# Substitutions in a minibinder against the thioredoxin domain of human thioredoxin domain-containing protein 2

The binder covers a largely nonpolar surface on the thioredoxin domain of human thioredoxin domain-containing protein 2. There, the Trp-Cys-Gly-Pro-Cys motif adjoins loops with exposed backbone groups, bordered by a strand and helix bearing charged side chains.

Target sequence: SKEGDILKPEEETMEFPEGDKVKVILSKEDFEASLKEAGERLVAVDFSATWCGPCRTIRPFFHALSVKHEDVVFLEVDADNCEEVVRECAIMCVPTFQFYKKEEKVDELCGALKEKLEAVIAELK

Starting binder sequence: MKRRLSELAEFFRPIFEQLGPFVAFLKSGRKIPVNPDFLEEYDEEIPEDDYEELLEIARRLRERIEERRRRRRR

Folding the sequences together gives this model.
Amino acid sequence: SKEGDILKPEEETMEFPEGDKVKVILSKEDFEASLKEAGERLVAVDFSATWCGPCRTIRPFFHALSVKHEDVVFLEVDADNCEEVVRECAIMCVPTFQFYKKEEKVDELCGALKEKLEAVIAELK
Amino acid sequence: MKRRLSELAEFFRPIFEQLGPFVAFLKSGRKIPVNPDFLEEYDEEIPEDDYEELLEIARRLRERIEERRRRRRR
């Protein structure tokens, strides 16, 4: 439904695959440290928000990708909890996925199209 | 001065087809589901500044889509 594109926070319910490896980023320092710790690995960052319907829809898929692509680092950033990171990364819509290698942004994808998200990860890894 | 969200539906339709659904969040705090059918169905008036910000978002997204298309040919 089109009304579901904006969700009430209390109604959010998420189920994720067992063993997923998505790291929740809680601060700018955490974000920067995670990019550094990744070394040579691709980093996929999901910029998301709990009030965002498309974000909720694609989030389990993002988590499933973390199980499938163990050689990629998966991070999650909540736009309401990490406003400084969101502003510095120039995020203007959610969901937005940014891709990093060696601490440098190499690509960006806005929107909740699962096939495109997976294709970009496969291309860049 | 106010502008109508429905005026933006056709600007965002090709973007939506390439990116899928998303929500724009504006400097004003307004959150706009950018789904052309939603924009037409819930045709509300928004401040001119918010309208212009949405146009700029659409322009930037179109540029990113075109930039990605060019890179796929390498």

All structures and binding effects here are computed rather than measured, and may be mistaken.

Initially, the end of the binder's first helix and the following loop form backbone hydrogen bonds with target Met92, Val94 and Ala112. The binder's third helix covers target Met92 and pairs arginines with the acidic border. Each round adds substitutions to the template, meaning the best design so far, and they carry forward only where stated.

## The binding loop and its charged borders

Round 1 introduces L19I+N35K, and predicted binding is far weaker. Binder Leu19 originally lies against target Cys110 and bonds to the backbone of target Ala112, while binder Asn35 grazes target Asp5. The variant cannot be placed reliably on the target, so contacts cannot show which substitution is responsible.

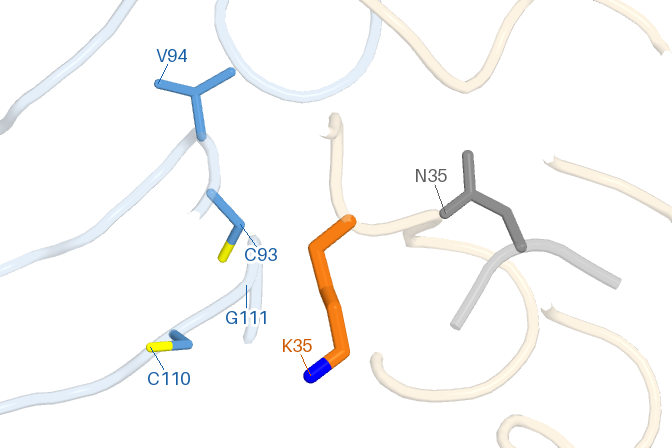
N35K near target Cys93, Val94 and Cys110, with the old binder laid onto the new pose, the old side chain gray, the new one orange and target residues blue. Throughout, dashed lines are the polar contacts of just the one model drawn; some don't hold up in repeat predictions, and the text doesn't count them.

In round 2, E41Y+R68L is predicted to impair binding. Binder Arg68, on the third helix, forms salt bridges with target Asp107 and Glu123, whereas leucine only brushes target Leu109. Binder position 41 has little contact in either form, so lost charge pairing is the likelier cause.

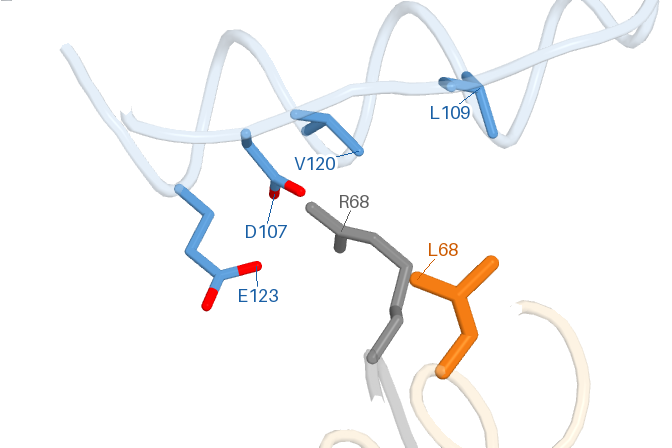
R68L with target Asp107, Leu109, Val120 and Glu123.

With Q18E+F25L in round 3, the design is slightly more likely to bind, by the model, and becomes the template. Binder Glu18 replaces a hydrogen bond to target Lys116 with a salt bridge. The smaller Leu25 in the binder loop gives up target Val86 and Ile91 but retains target Trp51, Met92, Cys93 and Val94. The charge pair may help, though neither substitution is tested alone.

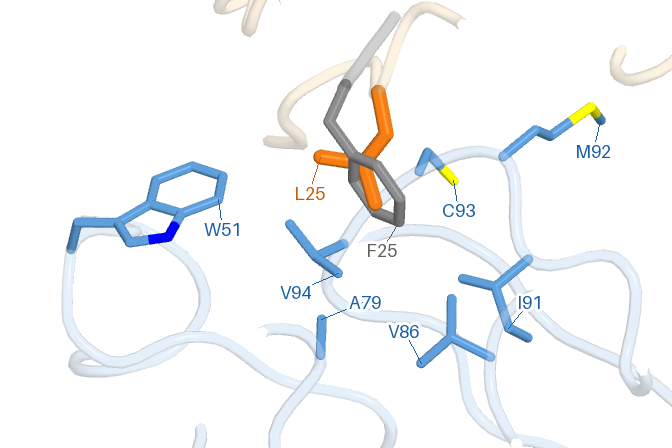
F25L among target Trp51, Val86, Ile91, Met92, Cys93 and Val94.

## The end of the first helix and outlying contacts

Round 4, L19G+Y42E, is expected to reduce affinity slightly. Glycine removes the side chain that meets target Cys110, but its backbone bonds to target Leu113 as well as Ala112. Binder Glu42 gains a salt bridge to target Lys2, where tyrosine had no lasting contact. These added bonds do not explain the decline.

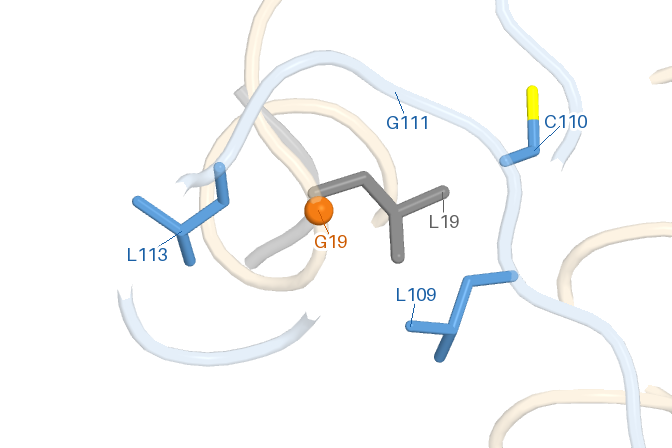
L19G beside target Leu109, Cys110, Gly111 and Leu113.

Round 5 tests L19G+R60E, and predicted binding is essentially unchanged. Glycine again trades side-chain contact for backbone bonding. Binder position 60 rests against target Met92 as either arginine or glutamate, suggesting that this contact depends little on charge.

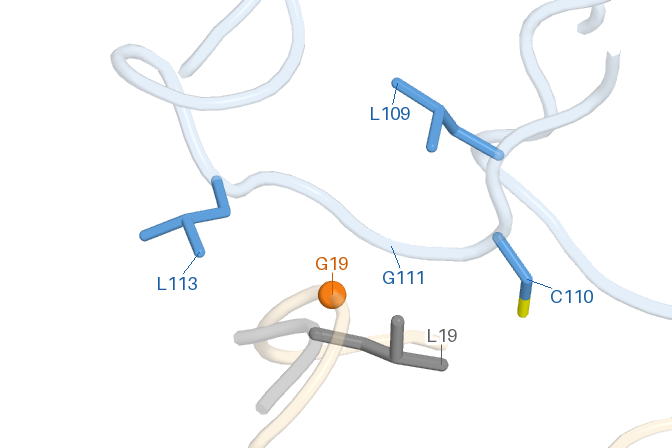
L19G with target Leu109, Cys110, Gly111 and Leu113.

L19G+P33E, in round 6, also leaves expected affinity about the same. Glycine behaves as before, and binder Glu33 reaches target Pro54, while binder Arg64 loses its salt bridge to target Glu108. The gains and losses may offset each other.

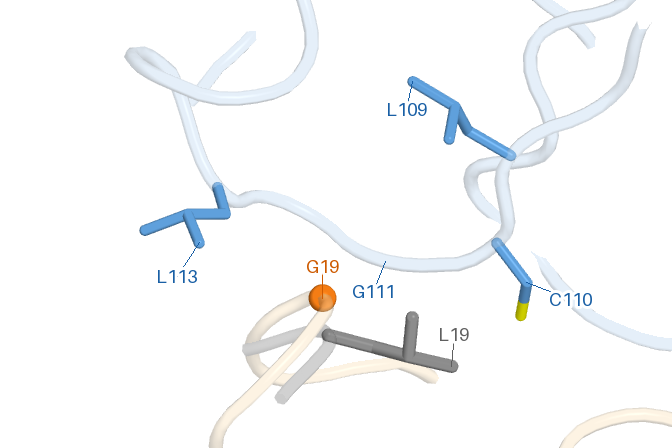
Target Leu109, Cys110, Gly111 and Leu113 around L19G.

## The central loop and the first helix

In round 7, V23Y+L25N makes the design far less likely to bind, by the model. Binder Tyr23 extends beyond target Trp51 to Cys52 and Pro54, but binder Asn25 loses leucine's packing against target Met92, Cys93 and Val94. Backbone bonds to target Ala112 also disappear. A polar amide probably suits this nonpolar patch poorly, and the bulky tyrosine may also displace the loop.

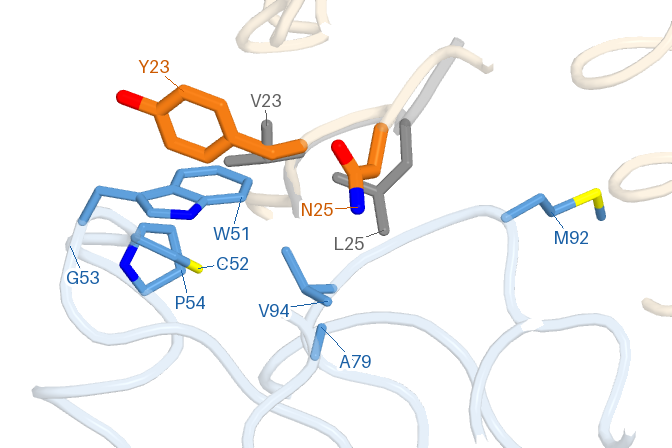
V23Y+L25N with target Trp51, Cys52, Pro54, Met92 and Val94.

Round 8 combines I15V+E18Q+N35G+F38M, with no appreciable change in predicted binding. Binder Gln18 gives up the salt bridge to target Lys116, and the other substituted positions lack stable contacts before and after. The bridge therefore seems dispensable here, which cautions against crediting it for round 3.

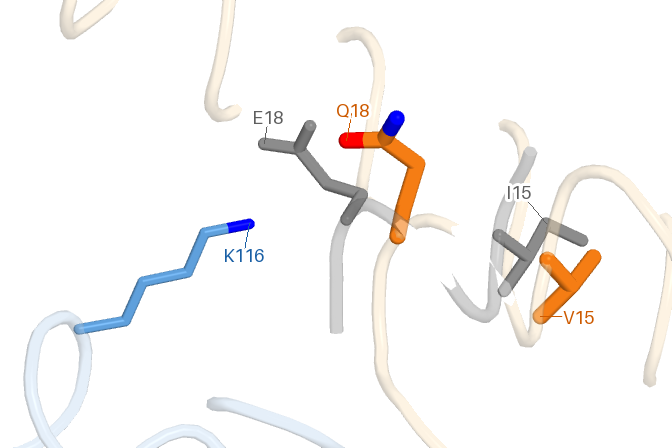
I15V+E18Q shown with target Lys116.

After F22K+L25V+R64K+R71M in round 9, the design is about as likely to bind, by the model. Binder Lys22 keeps phenylalanine's contacts with target Cys93 and Cys110, adding target Gly111 and a hydrogen bond to the Cys110 backbone. This may compensate for the shorter reach of binder Val25 and for the salt bridges that binder Arg64 and Arg71 had made to target Glu108 and Asp107.

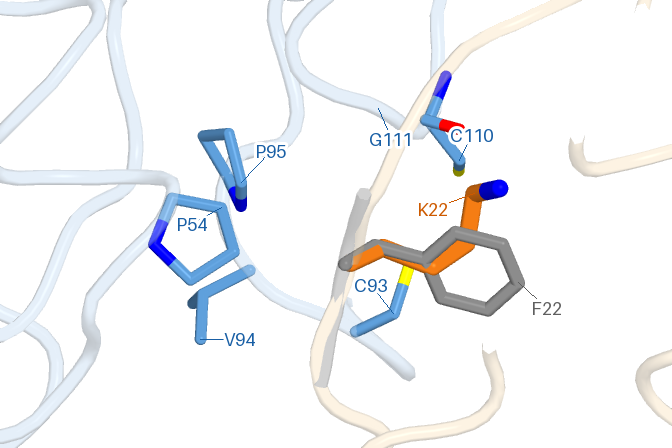
F22K near target Cys93, Cys110 and Gly111.

Round 10 introduces P14E+F16L+L19G+I32V, which is predicted to improve binding and is carried forward. Binder Gly19 again bonds to the backbones of target Ala112 and Leu113, while the other substituted residues make no persistent contact. Because L19G brings no net gain in earlier combinations, its companions may contribute, perhaps through the binder's own conformation.

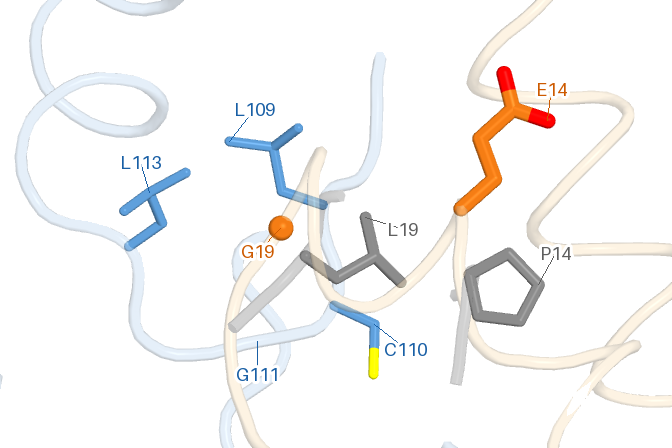
P14E+L19G with target Leu109, Cys110, Gly111 and Leu113.

Predicted binding is weaker with G19W+R68H in round 11. Binder Trp19 keeps the backbone bonds and spreads over target Leu109, Cys110 and Lys116, but binder Glu18 loses its salt bridge. Binder His68 offers target Asp107 a hydrogen bond in place of arginine's charge pair. Either crowding at the helix end or the lost charge could be responsible.

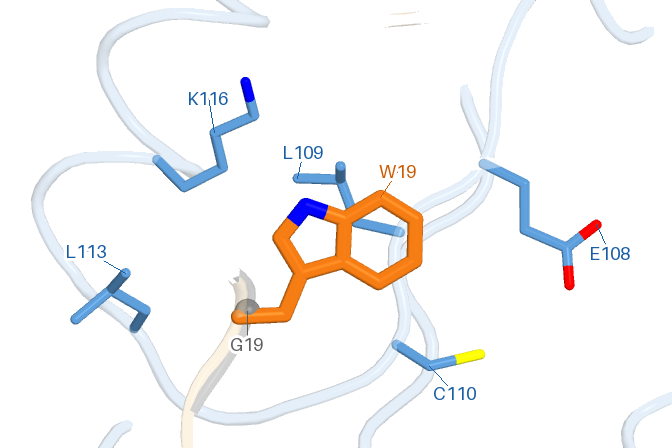
G19W beside target Leu109, Cys110 and Lys116.

## The surface around target Met92

Round 12, A24F+I57F, is expected to reduce affinity. In the binder loop, Phe24 leans on target Met92, which alanine only skims. On the third helix, binder Phe57 reaches past Met92 to target Cys93 and Cys110. Binder Leu25 and Arg60 lose target Cys93 and Met92, respectively, suggesting that the rings displace their neighbors.

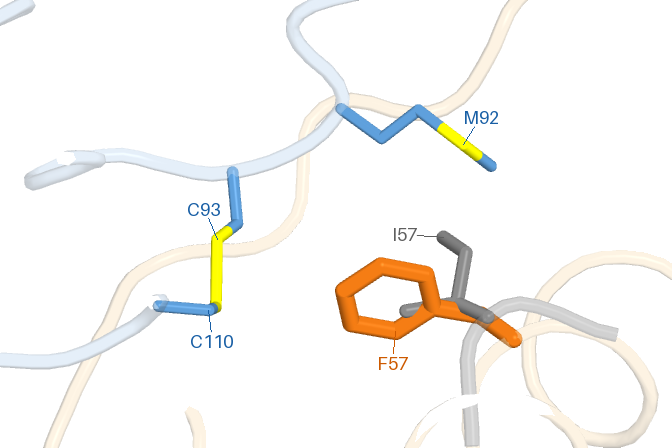
I57F with target Met92, Cys93 and Cys110.

In round 13, L25V+I57Y is predicted to impair binding. Binder Val25 keeps its backbone bond and its contact with target Trp51, but lacks leucine's packing against target Met92, Cys93 and Val94. Binder Tyr57 spreads as phenylalanine does, and binder Arg60 again leaves Met92. Since valine is tolerated in the round 9 combination, the aromatic ring is a plausible contributor.

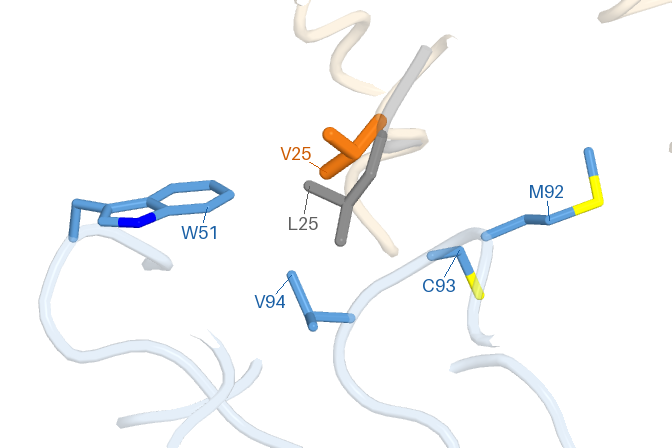
L25V among target Trp51, Met92, Cys93 and Val94.

Round 14 tests I57F+L61Y, and predicted binding is much weaker. Binder Tyr61 gains a hydrogen bond to the backbone of target Cys110 but loses leucine's contact with target Met92. Binder Phe57 again extends to target Cys93 and Cys110, and binder Arg60 loses Met92. Rings on adjacent helical turns probably overfill this space.

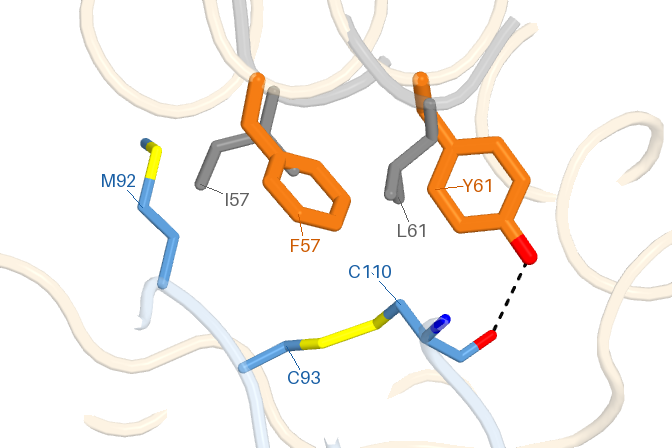
I57F+L61Y near target Met92, Cys93 and Cys110.

## The long loop and flanking helices

A9R+P33E, in round 15, is expected to enhance affinity slightly and enters the template. Unlike proline, binder Glu33 has a backbone amide hydrogen and a flexible polar side chain. It bonds to the backbones of target Ile6 and Lys8 and touches target Leu7 and Pro54, while binder position 9 stays out of steady contact. The new contacts may help, although P33E brings no net gain in round 6.

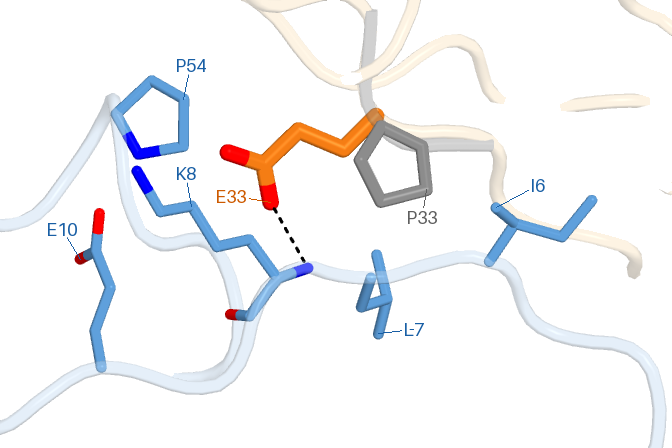
P33E with target Ile6, Leu7, Lys8 and Pro54, the old binder laid onto the new pose.

With G19R+V32Y in round 16, the design is slightly less likely to bind, by the model. Binder Arg19 retains glycine's backbone bonds but puts positive charge near target Lys116, whose salt bridge to binder Glu18 disappears. Binder Tyr32 loses valine's faint contact with target Ile6. Bulk at position 19, as in round 11, or charge repulsion may explain the cost.

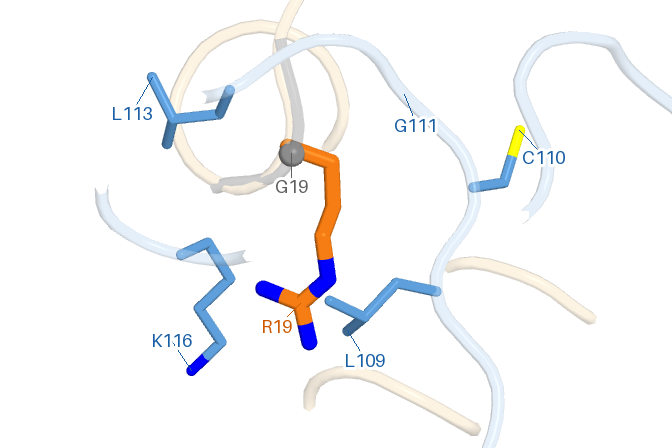
G19R beside target Leu109, Leu113 and Lys116.

Round 17 introduces K2R+A24P; predicted binding is stronger, and both substitutions are kept. Binder Pro24, like alanine, only grazes target Met92 and Cys93, and binder position 2 has no stable contact. Neighboring binder Leu25 gains target Ile91. Proline restricts backbone rotation and may hold the loop in its bound shape, though its effect is not isolated.

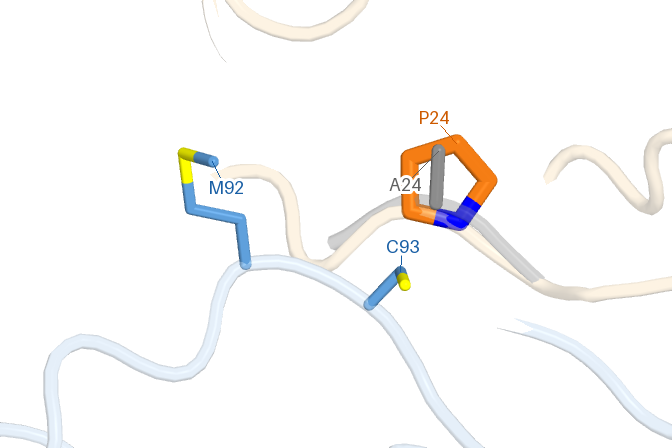
A24P next to target Met92 and Cys93.

In round 18, F11E+L55K is predicted to improve binding slightly and is carried forward. Neither helical position engages the target before or after, and binder Lys31 loses contacts with target Asp5 and Ile6. The interface does not explain the gain; charged side chains may simply suit these sites on the binder.

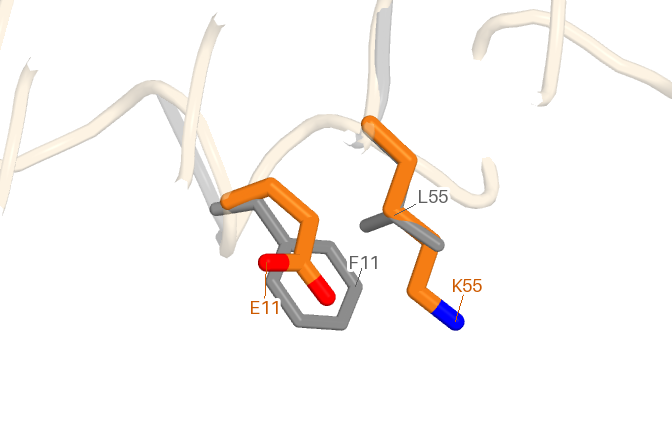
F11E+L55K, with no target residue close enough to be drawn.

Round 19, F22I+R71Y, gives slightly weaker predicted binding. Binder Ile22 keeps target Cys93 but falls short of target Cys110, and adjacent binder Pro21 loses its backbone bond to target Ala112. Binder Tyr71 forfeits the salt bridge to target Asp107, although binder Arg72 takes it over, perhaps limiting the cost.

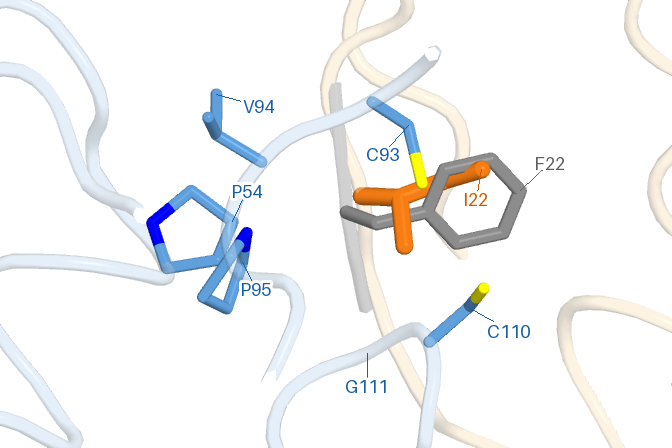
F22I near target Cys93, Cys110 and Gly111.

## The interface as a whole

The best design comes from round 18 and is far more likely to bind than the starting design, by the model. It carries K2R+A9R+F11E+P14E+F16L+Q18E+L19G+A24P+F25L+I32V+P33E+L55K.

Final binder sequence: MRRRLSELREEFREILEEGGPFVPLLKSGRKVEVNPDFLEEYDEEIPEDDYEELKEIARRLRERIEERRRRRRR

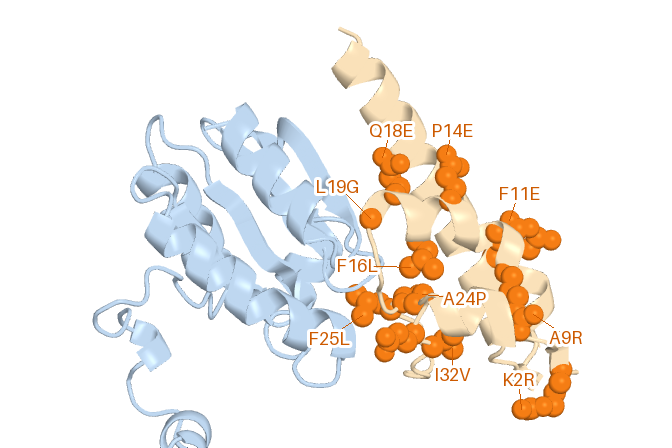
The final complex, with the target pale blue, the binder pale orange and side chains that differ from the start as orange spheres.

The predictions favor a binder whose backbone at positions 19, 21, 23 and 25 pairs with that of target Met92, Val94, Ala112 and Leu113. The preferred binder segment has a compact Gly19, a rigid Pro24, and moderately sized nonpolar Val23 and Leu25 against target Trp51. Binder position 22 appears to need enough length to reach target Cys110, as phenylalanine and lysine do. Binder Glu18 and Glu33 add peripheral contacts of less certain value.

On the binder's third helix, the predictions favor aliphatic Ile57 and Leu61 near target Met92, and arginines facing target Asp107, Glu108 and Glu123, especially at binder position 68. They disfavor combinations with aromatic rings at binder positions 57 and 61, bulky or beta-branched replacements at 19, tyrosine at 23 together with asparagine at 25, or loss of the charge at 68. Because every round changes several residues, these preferences remain inferences, but added bulk repeatedly fares worse in the model when existing contacts are lost alongside it.